Designing a nanobody against a DUF2188 domain-containing protein

The target is a DUF2188 domain-containing protein from a Thermoleophilaceae bacterium, possibly a single domain of it: MKAQTTLIYFGGSDTDPVWVNGTPEDIGASIQEASRARELLNASSPRGLDVRINPERVTFIRAGKDVEVPE

The starting nanobody, numbered sequentially rather than by an antibody scheme: QVQLQESGGGLVQAGGSLRLSCAASGSLFRKHEMGWYRQAPGKQRELVAAIASVGIPMYANSVKGRFTISRDNAANTVYLQMNSLKPEDTAVYYCNVYRRDESGSSTEYWGQGTQVTVSS

Modelled complex:
Amino acid sequence: MKAQTTLIYFGGSDTDPVWVNGTPEDIGASIQEASRARELLNASSPRGLDVRINPERVTFIRAGKDVEVPE
Amino acid sequence: QVQLQESGGGLVQAGGSLRLSCAASGSLFRKHEMGWYRQAPGKQRELVAAIASVGIPMYANSVKGRFTISRDNAANTVYLQMNSLKPEDTAVYYCNVYRRDESGSSTEYWGQGTQVTVSS
Repeated sequence: MKAQTTLIYFGGSDTDPVWVNGTPEDIGASIQEASRARELLNASSPRGLDVRINPERVTFIRAGKDVEVPE
Repeated sequence: QVQLQESGGGLVQAGGSLRLSCAASGSLFRKHEMGWYRQAPGKQRELVAAIASVGIPMYANSVKGRFTISRDNAANTVYLQMNSLKPEDTAVYYCNVYRRDESGSSTEYWGQGTQVTVSS
């Protein structure tokens, strides 16, 4: 089974993004909600790590590569 | 091209602390995610912590609250501070550079590893 992922950028396109599980639509909405709440966004990476993201530092997002997940 | 050298491993009693370092050579270190994996005898290698190029740390659930990853881009070095060590943390620890291009392809570079042994 494949799942969508998102690349989250904190600088220009020449920087490495942070890679997280979730569709760009869902991640974008979560970033907006975290920003309104003045909270960090909790996300997970496809590589199995947990990450906390400051939404105020995000410059843009885009779709990442789909990944295989166990069913 | 990136070359990685780990240091800081050793023998420590449970509850103790160690600080691992990984010195990287190469012009692109600052632009890439760095990580620490570990592999215990008879087990698969597992990712325990990573740090984005912009300094955002990421942790496996098994080490959250005990391990801290950090990076010093001026020194081309990544660190893993390991506190409250348990015998289960005994493993060879490997430093890793994870490079991902815009097409979604990825390349990894690995160090040779440093042994951490936690005695009960």

Everything said here about structures and binding outcomes comes from computer prediction, not from measurement.

What happens when the first step makes the swap V54F in the binder's CDR2?

Result: The predicted effect is negative. V54 rests against target F10, whereas the phenylalanine variant cannot be placed reliably on the target. Aromatic rings often pair well, but this spot may lack room for another. The starting design remains the current lead.

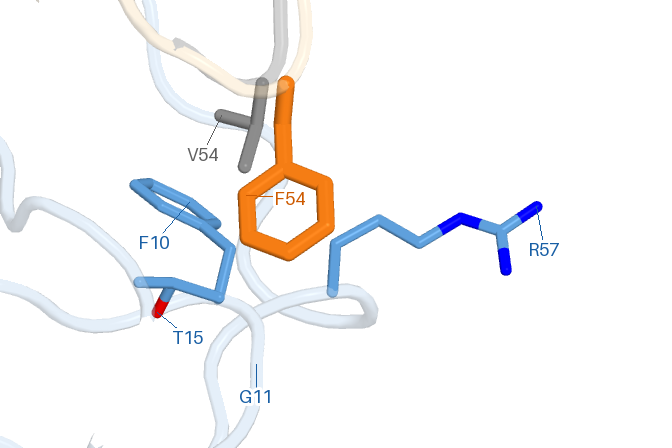
V54F is shown with the old side chain in gray, the new one in orange, and target F10, G11, T15 and R57 in blue. The close-ups each come from a single predicted structure, whose polar contacts are dashed; the text goes by what most predictions agree on, which may be fewer bonds.

What does G104R do in CDR3?

Result: Its predicted effect is positive, and it is carried forward. G104 only grazes target K65, and the arginine finds no lasting partner, so the contacts do not explain the gain.

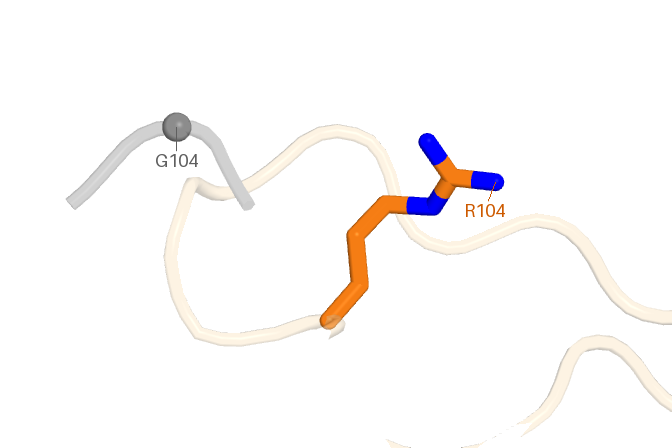
G104R is shown in an overlay, with no target residue close enough to draw.

How does E33S/R99E/E102P, spanning CDR1 and CDR3, fare?

Result: The predicted effect is positive, making this the current lead. Binder position 33 trades a salt bridge with target R47 for a serine hydrogen bond to target D16. Where R99 had no stable contact, E99 makes a backbone hydrogen bond to target R47. Position 102 moves from target K65 to W19 and P46, whose rings plausibly suit the nonpolar ring of proline.

Elsewhere, binder Y98 gains contact with target L49, and binder D101 meets target W19 and makes a backbone hydrogen bond to R47. Binder Y37 loses its hydrogen bond to that arginine. No single swap can take the credit.

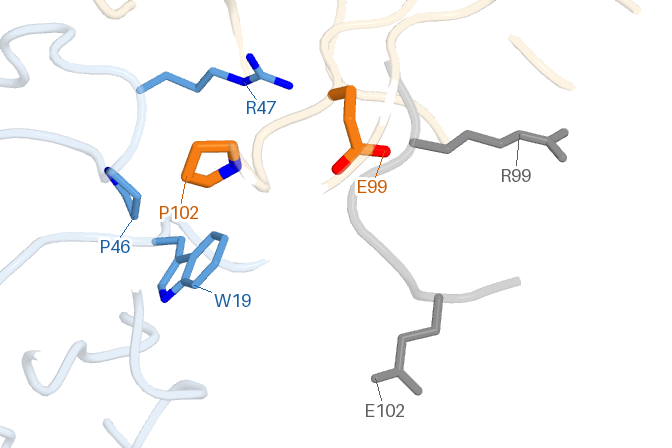
E102P and R99E are shown in an overlay with target W19, P46 and R47.

What if that CDR3 proline becomes aspartate, in P102D?

Result: This swap has a negative predicted effect, so proline stays. P102 lies against target W19 and P46, while aspartate merely brushes target K65. The neighbouring binder D101 also loses its backbone hydrogen bond to target R47 and its salt bridge with target K65. Proline probably both supplies a nonpolar surface and holds the loop in a useful shape.

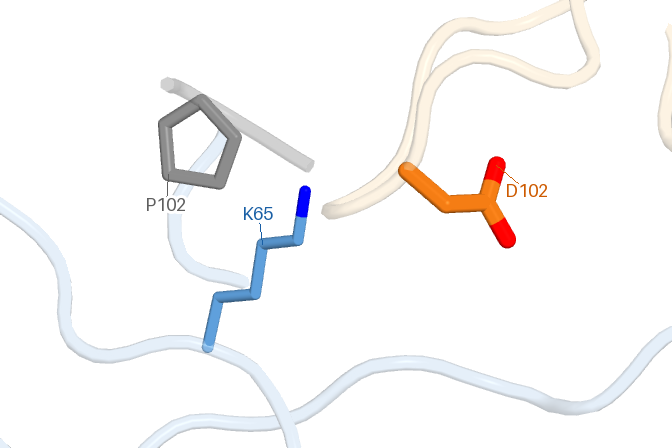
P102D is shown in an overlay with target K65.

Where does the CDR3 combination Y98E/R100F/P102E lead?

Result: The predicted effect is negative, and the current lead stands. Y98 hydrogen-bonds to target S45 and lies against R47 and L49; E98 keeps only target R47, adding a salt bridge to it. R100 has a salt bridge with target D16, a hydrogen bond to the P17 backbone, and packing with P17 and W19. F100 offers packing alone, against target L7, D16 and P17.

E102 leaves target W19 and P46 and hardly reaches R47, while binder D101 loses target W19 and K65. The retreat from W19 may matter, though the swaps cannot be separated.

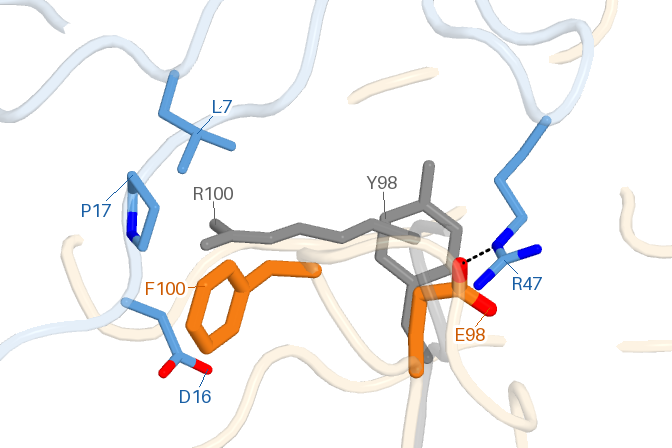
R100F and Y98E are shown in an overlay with target L7, D16, P17 and R47.

What comes of A50D/Y98W/P102G, in CDR2 and CDR3?

Result: The predicted effect is strongly negative, and none of the swaps is kept. In the current lead, A50 lightly touches target L49, Y98 engages target S45, R47 and L49, and P102 meets target W19 and P46. The variant has no trustworthy bound model. A charge beside a leucine, a bulkier ring and a more flexible loop are all possible causes.

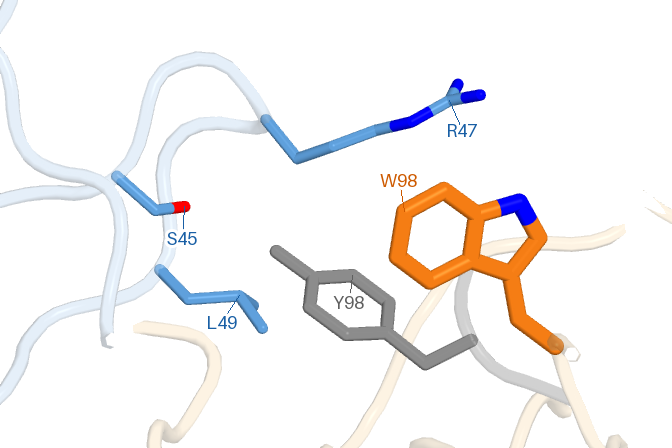
Y98W is shown in an overlay with target S45, R47 and L49.

How does the design respond to K31R/R100G, in CDR1 and CDR3?

Result: This step is positive in its predicted effect, and both swaps join the current lead. K31 has no lasting target contact, and R31 just reaches target D16. Position 100 gives up its salt bridge with target D16 and its contacts with P17 and W19, and instead bonds to D16 through the backbone.

Binder D101 shifts from target W19 to P17 and loses its backbone bond to R47. Binder I56 loses target V18, and binder E99 comes near the like charge of target D16. Glycine may let the main chain settle closer and so offset these apparent costs, but its share is not isolated.

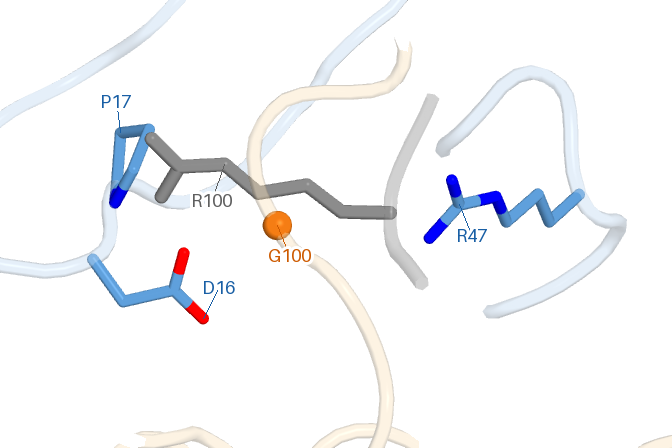
R100G is shown in an overlay with target D16, P17 and R47.

What about M58R/P102Y, in CDR2 and CDR3?

Result: A large negative effect is predicted, so the pair is dropped. M58 nestles against target L49 and V51, and P102 against target W19; after the swaps, the binder's placement is uncertain. Arginine seems a poor match for that hydrophobic leucine and valine, although losing the proline could also be responsible.

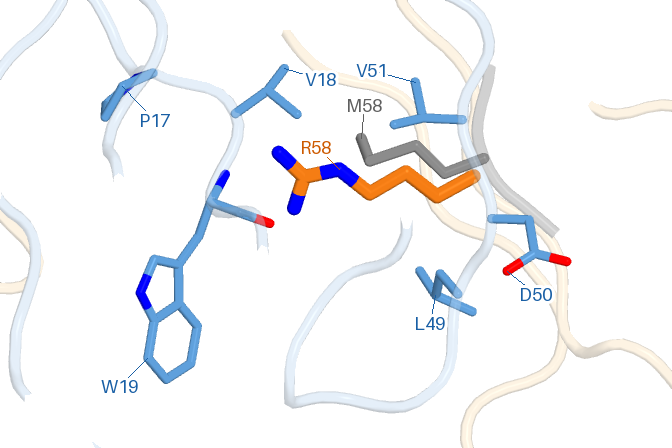
M58R is shown in an overlay with target P17, V18, W19, L49, D50 and V51.

What follows from V54T/Y59Q/G100Q, in the same loops?

Result: The predicted effect is negative, leaving the current lead unchanged. Threonine is about the size of valine but more polar, and T54 loses the contact with target F10. Q59 preserves the main-chain hydrogen bond to target D50. Q100 exchanges glycine's bond to target D16 for packing with P17 and V18 and a hydrogen bond to the W19 backbone.

Binder S53 gains packing and a backbone bond with target D16, and binder E99 moves away from that acid. However, binder Y98 loses target L49 and binder D101 loses target P17. The new contacts apparently do not repay the lost ones.

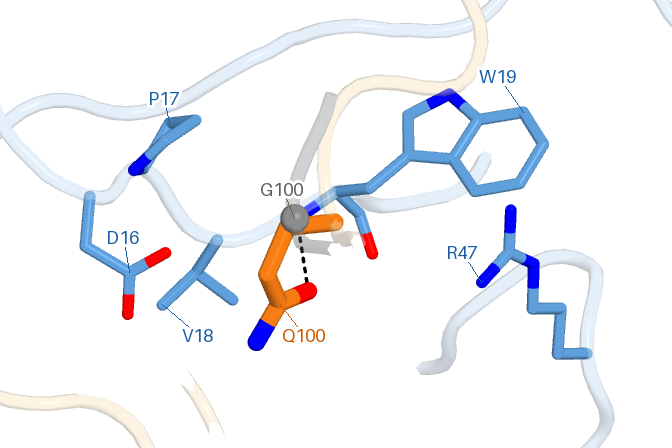
G100Q is shown with target D16, P17, V18, W19 and R47.

How does Y59F/E99D/D101Y, also in CDR2 and CDR3, compare?

Result: Its predicted effect is negative, and it is set aside. F59 retains the backbone bond to target D50, as D99 does to target R47. Whereas D101 touches target P17, Y101 spreads across target L7, W19, G64 and K65 and hydrogen-bonds to the K65 backbone. Binder G100 switches its backbone bond from target D16 to R47, and binder S33 also loses its hydrogen bond to target D16. Holding D16 may be worth more than the wider packing.

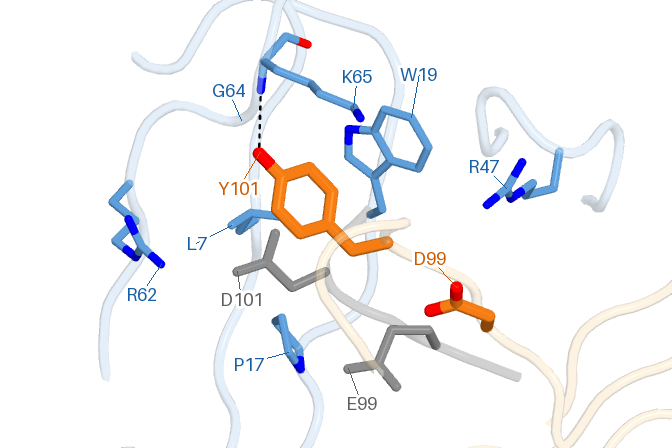
D101Y and E99D are shown with target L7, P17, W19, R47, R62, G64 and K65.

What does the CDR2 swap P57S do alone?

Result: The predicted effect is negative, so P57 remains. Both residues only skim target D50 and V51, but with serine, binder Y98 loses its contact with target L49. The local contacts explain little; proline may help by stiffening this stretch of the binder.

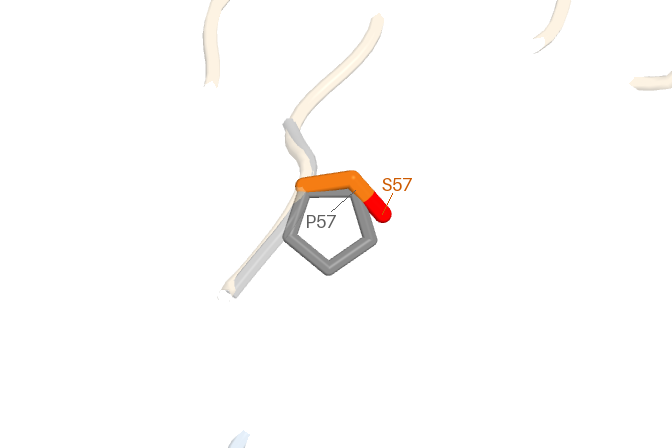
P57S is shown with no target residue near enough to draw.

What is the effect of S106T/E108D, farther along CDR3?

Result: The predicted effect is roughly neutral, and the current lead is retained. Neither position holds a steady contact with the target before or after, consistent with conservative swaps outside the interface.

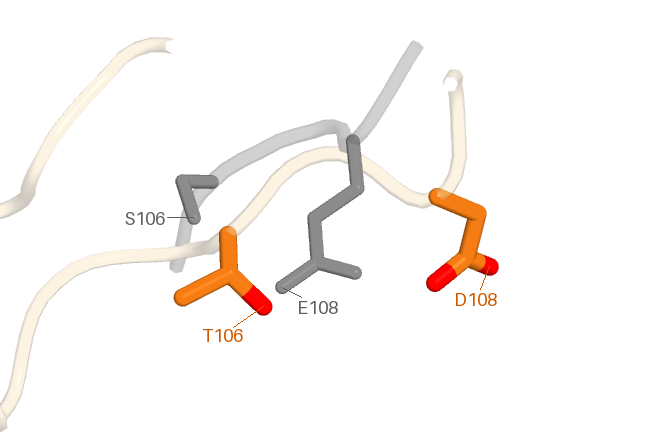
S106T and E108D are shown with no target residue near enough to draw.

What happens with D101I alone in CDR3?

Result: The predicted effect is strongly negative, and aspartate stays. Isoleucine leaves target P17 for L7 and W19, seemingly good hydrophobic partners. Yet binder G100 loses its backbone bond to target D16, and binder E99 no longer sits near that residue. This suggests that the loop is drawn away from D16, at a cost that relief from charge repulsion does not cover.

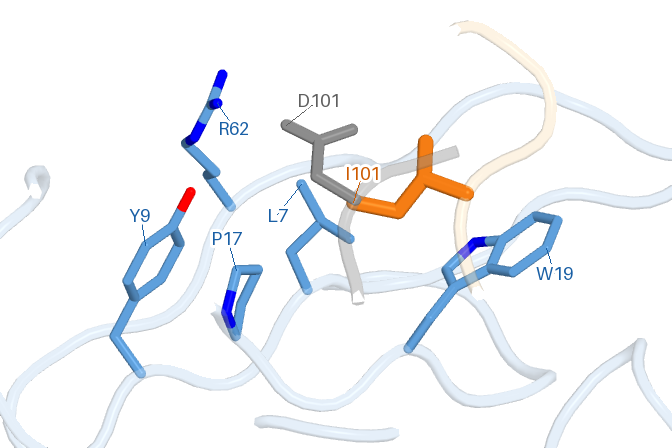
D101I is shown with target L7, Y9, P17, W19 and R62.

And P57Q/D101F, in CDR2 and CDR3?

Result: This step has a strongly negative predicted effect and is discarded. P57 sits at the edge of target D50 and V51, and D101 rests on target P17, but the variant gives no dependable complex for comparison. Each position has already fared worse with a different single swap, so either could contribute.

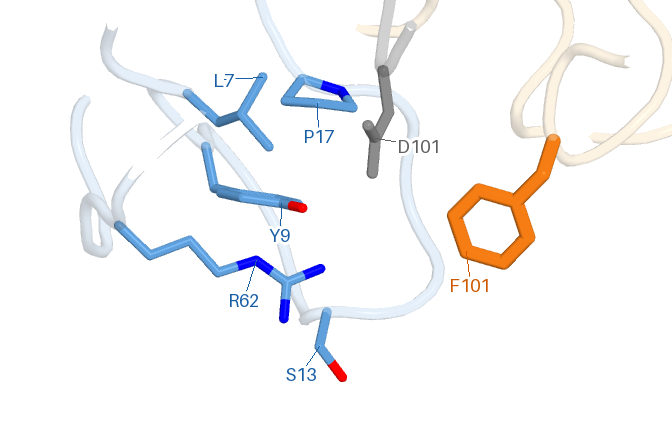
D101F is shown in an overlay with target L7, Y9, S13, P17 and R62.

How does A52Y in CDR2 turn out?

Result: The predicted effect is large and negative, so alanine is kept. A52 makes glancing contact with target V18, and with tyrosine no convincing bound arrangement emerges. The likely reason is too little space for the ring.

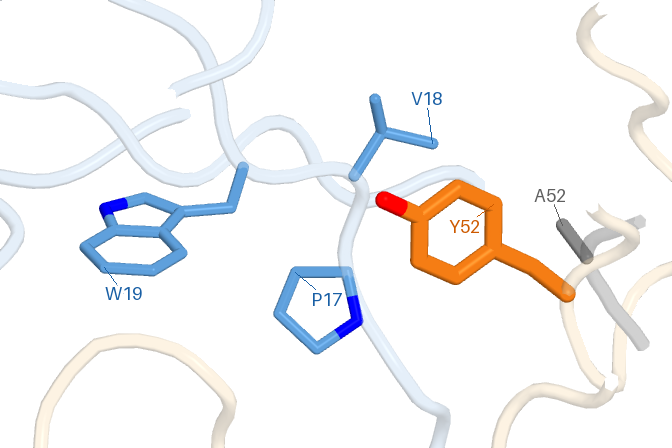
A52Y is shown with target P17, V18 and W19.

What does M34I/Y98I/S106T, in CDR1 and CDR3, bring?

Result: The predicted effect is positive, and all three swaps enter the current lead. Y98 lies against target R47 and L49, while the smaller I98 keeps only R47. The binder's framework residue L47 now meets that arginine too. Positions 34 and 106 have no lasting target contact in either design.

S106T was part of a neutral pair earlier, which points tentatively to the other swaps. Isoleucine at 98 may improve the fit around target R47, or I34 may act through the binder's own fold.

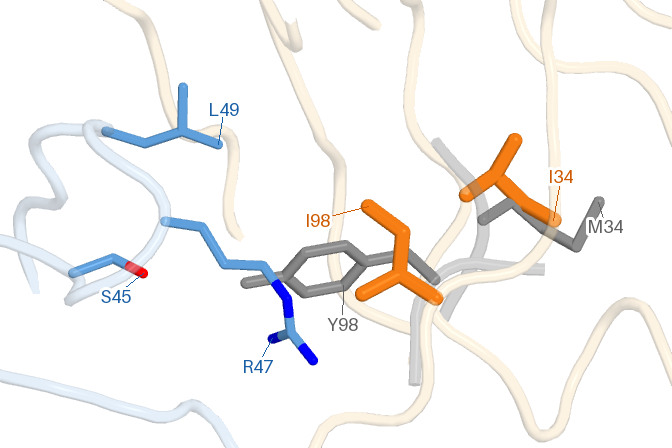
Y98I and M34I are shown with target S45, R47 and L49.

What happens when Y59E/D101Y alters CDR2 and CDR3?

Result: A strongly negative effect is predicted, and the current lead holds. E59 keeps the main-chain bond to target D50, though it brings an acid near an acid. D101 by now lies against target L7 and P17 and forms a salt bridge with target R62. Tyrosine keeps L7 but trades P17 and R62 for target W19, G64 and K65, including a hydrogen bond to the K65 backbone. Binder P102 loses target K65, and binder E99 moves away from target D16. The lost salt bridge and the added charge at 59 are both plausible costs.

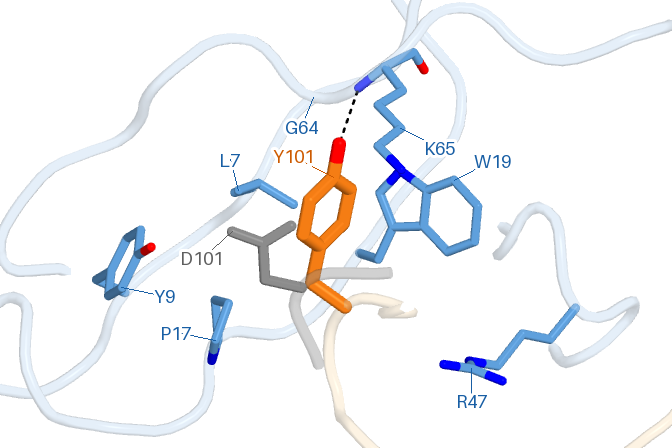
D101Y is shown with target L7, Y9, P17, W19, R47, G64 and K65.

How does R31Y/S53H, in CDR1 and CDR2, fare?

Result: The predicted effect is strongly negative, and neither swap is kept. R31 brushes target D14 and D16, and S53 brushes target D16. The variant cannot be positioned with confidence. Rings may crowd this acidic target loop, and removing the arginine may weaken a favorable attraction.

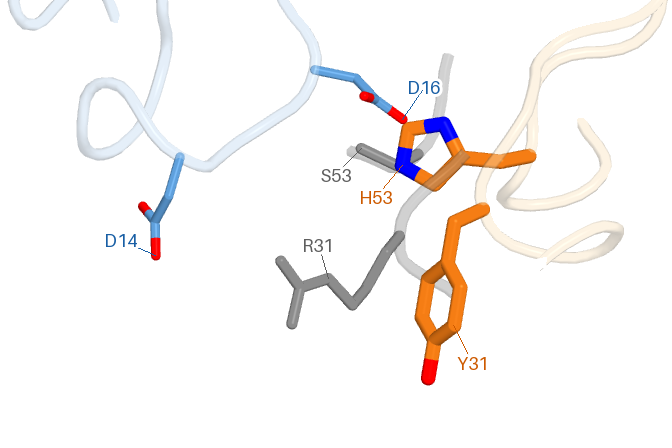
R31Y and S53H are shown with target D14 and D16.

Which design comes out best overall?

It carries K31R/E33S/M34I/Y98I/R99E/R100G/E102P/G104R/S106T. Relative to the start, the predicted effect is strongly positive, and the interface is modelled with confidence.

Its sequence is: QVQLQESGGGLVQAGGSLRLSCAASGSLFRRHSIGWYRQAPGKQRELVAAIASVGIPMYANSVKGRFTISRDNAANTVYLQMNSLKPEDTAVYYCNVIEGDPSRSTTEYWGQGTQVTVSS

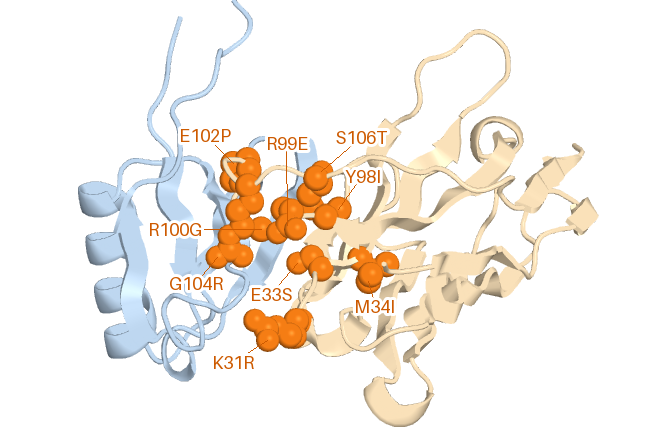
The whole final complex is shown with the target in pale blue, the binder in pale orange, and side chains that differ from the start as orange spheres.

What does this target want from a binder?

Around CDR2, the predictions favor keeping moderately sized hydrophobic side chains: V54 and I56 on target F10, M58 on target L49 and V51, and framework L47 on target R47 and L49. Target D50 is held by the backbone of binder Y59 and a salt bridge from binder K64. A small alanine at 52 and proline at 57 are also preferred, despite their faint contacts.

In CDR1 and CDR3, they favor compact residues and backbone hydrogen bonds. Binder S33 and G100 bond to target D16, while nonpolar I98 and the backbone of E99 engage target R47. Binder D101 rests on target L7 and P17 and pairs its charge with target R62, and binder P102 lies against target W19 and K65. Single swaps support D101 and P102 directly; the others arrived in groups, so their individual worth is less certain.

The predictions disfavor aromatic bulk at binder positions 52 and 54, large hydrophobic residues at 101, and loss of the proline at 57 or 102. More tentatively, they disfavor charges at 50, 58 and 59 and rings at 31 and 53. Extra packing from position 100 or 101 is not predicted to pay when it costs the backbone bond between binder G100 and target D16.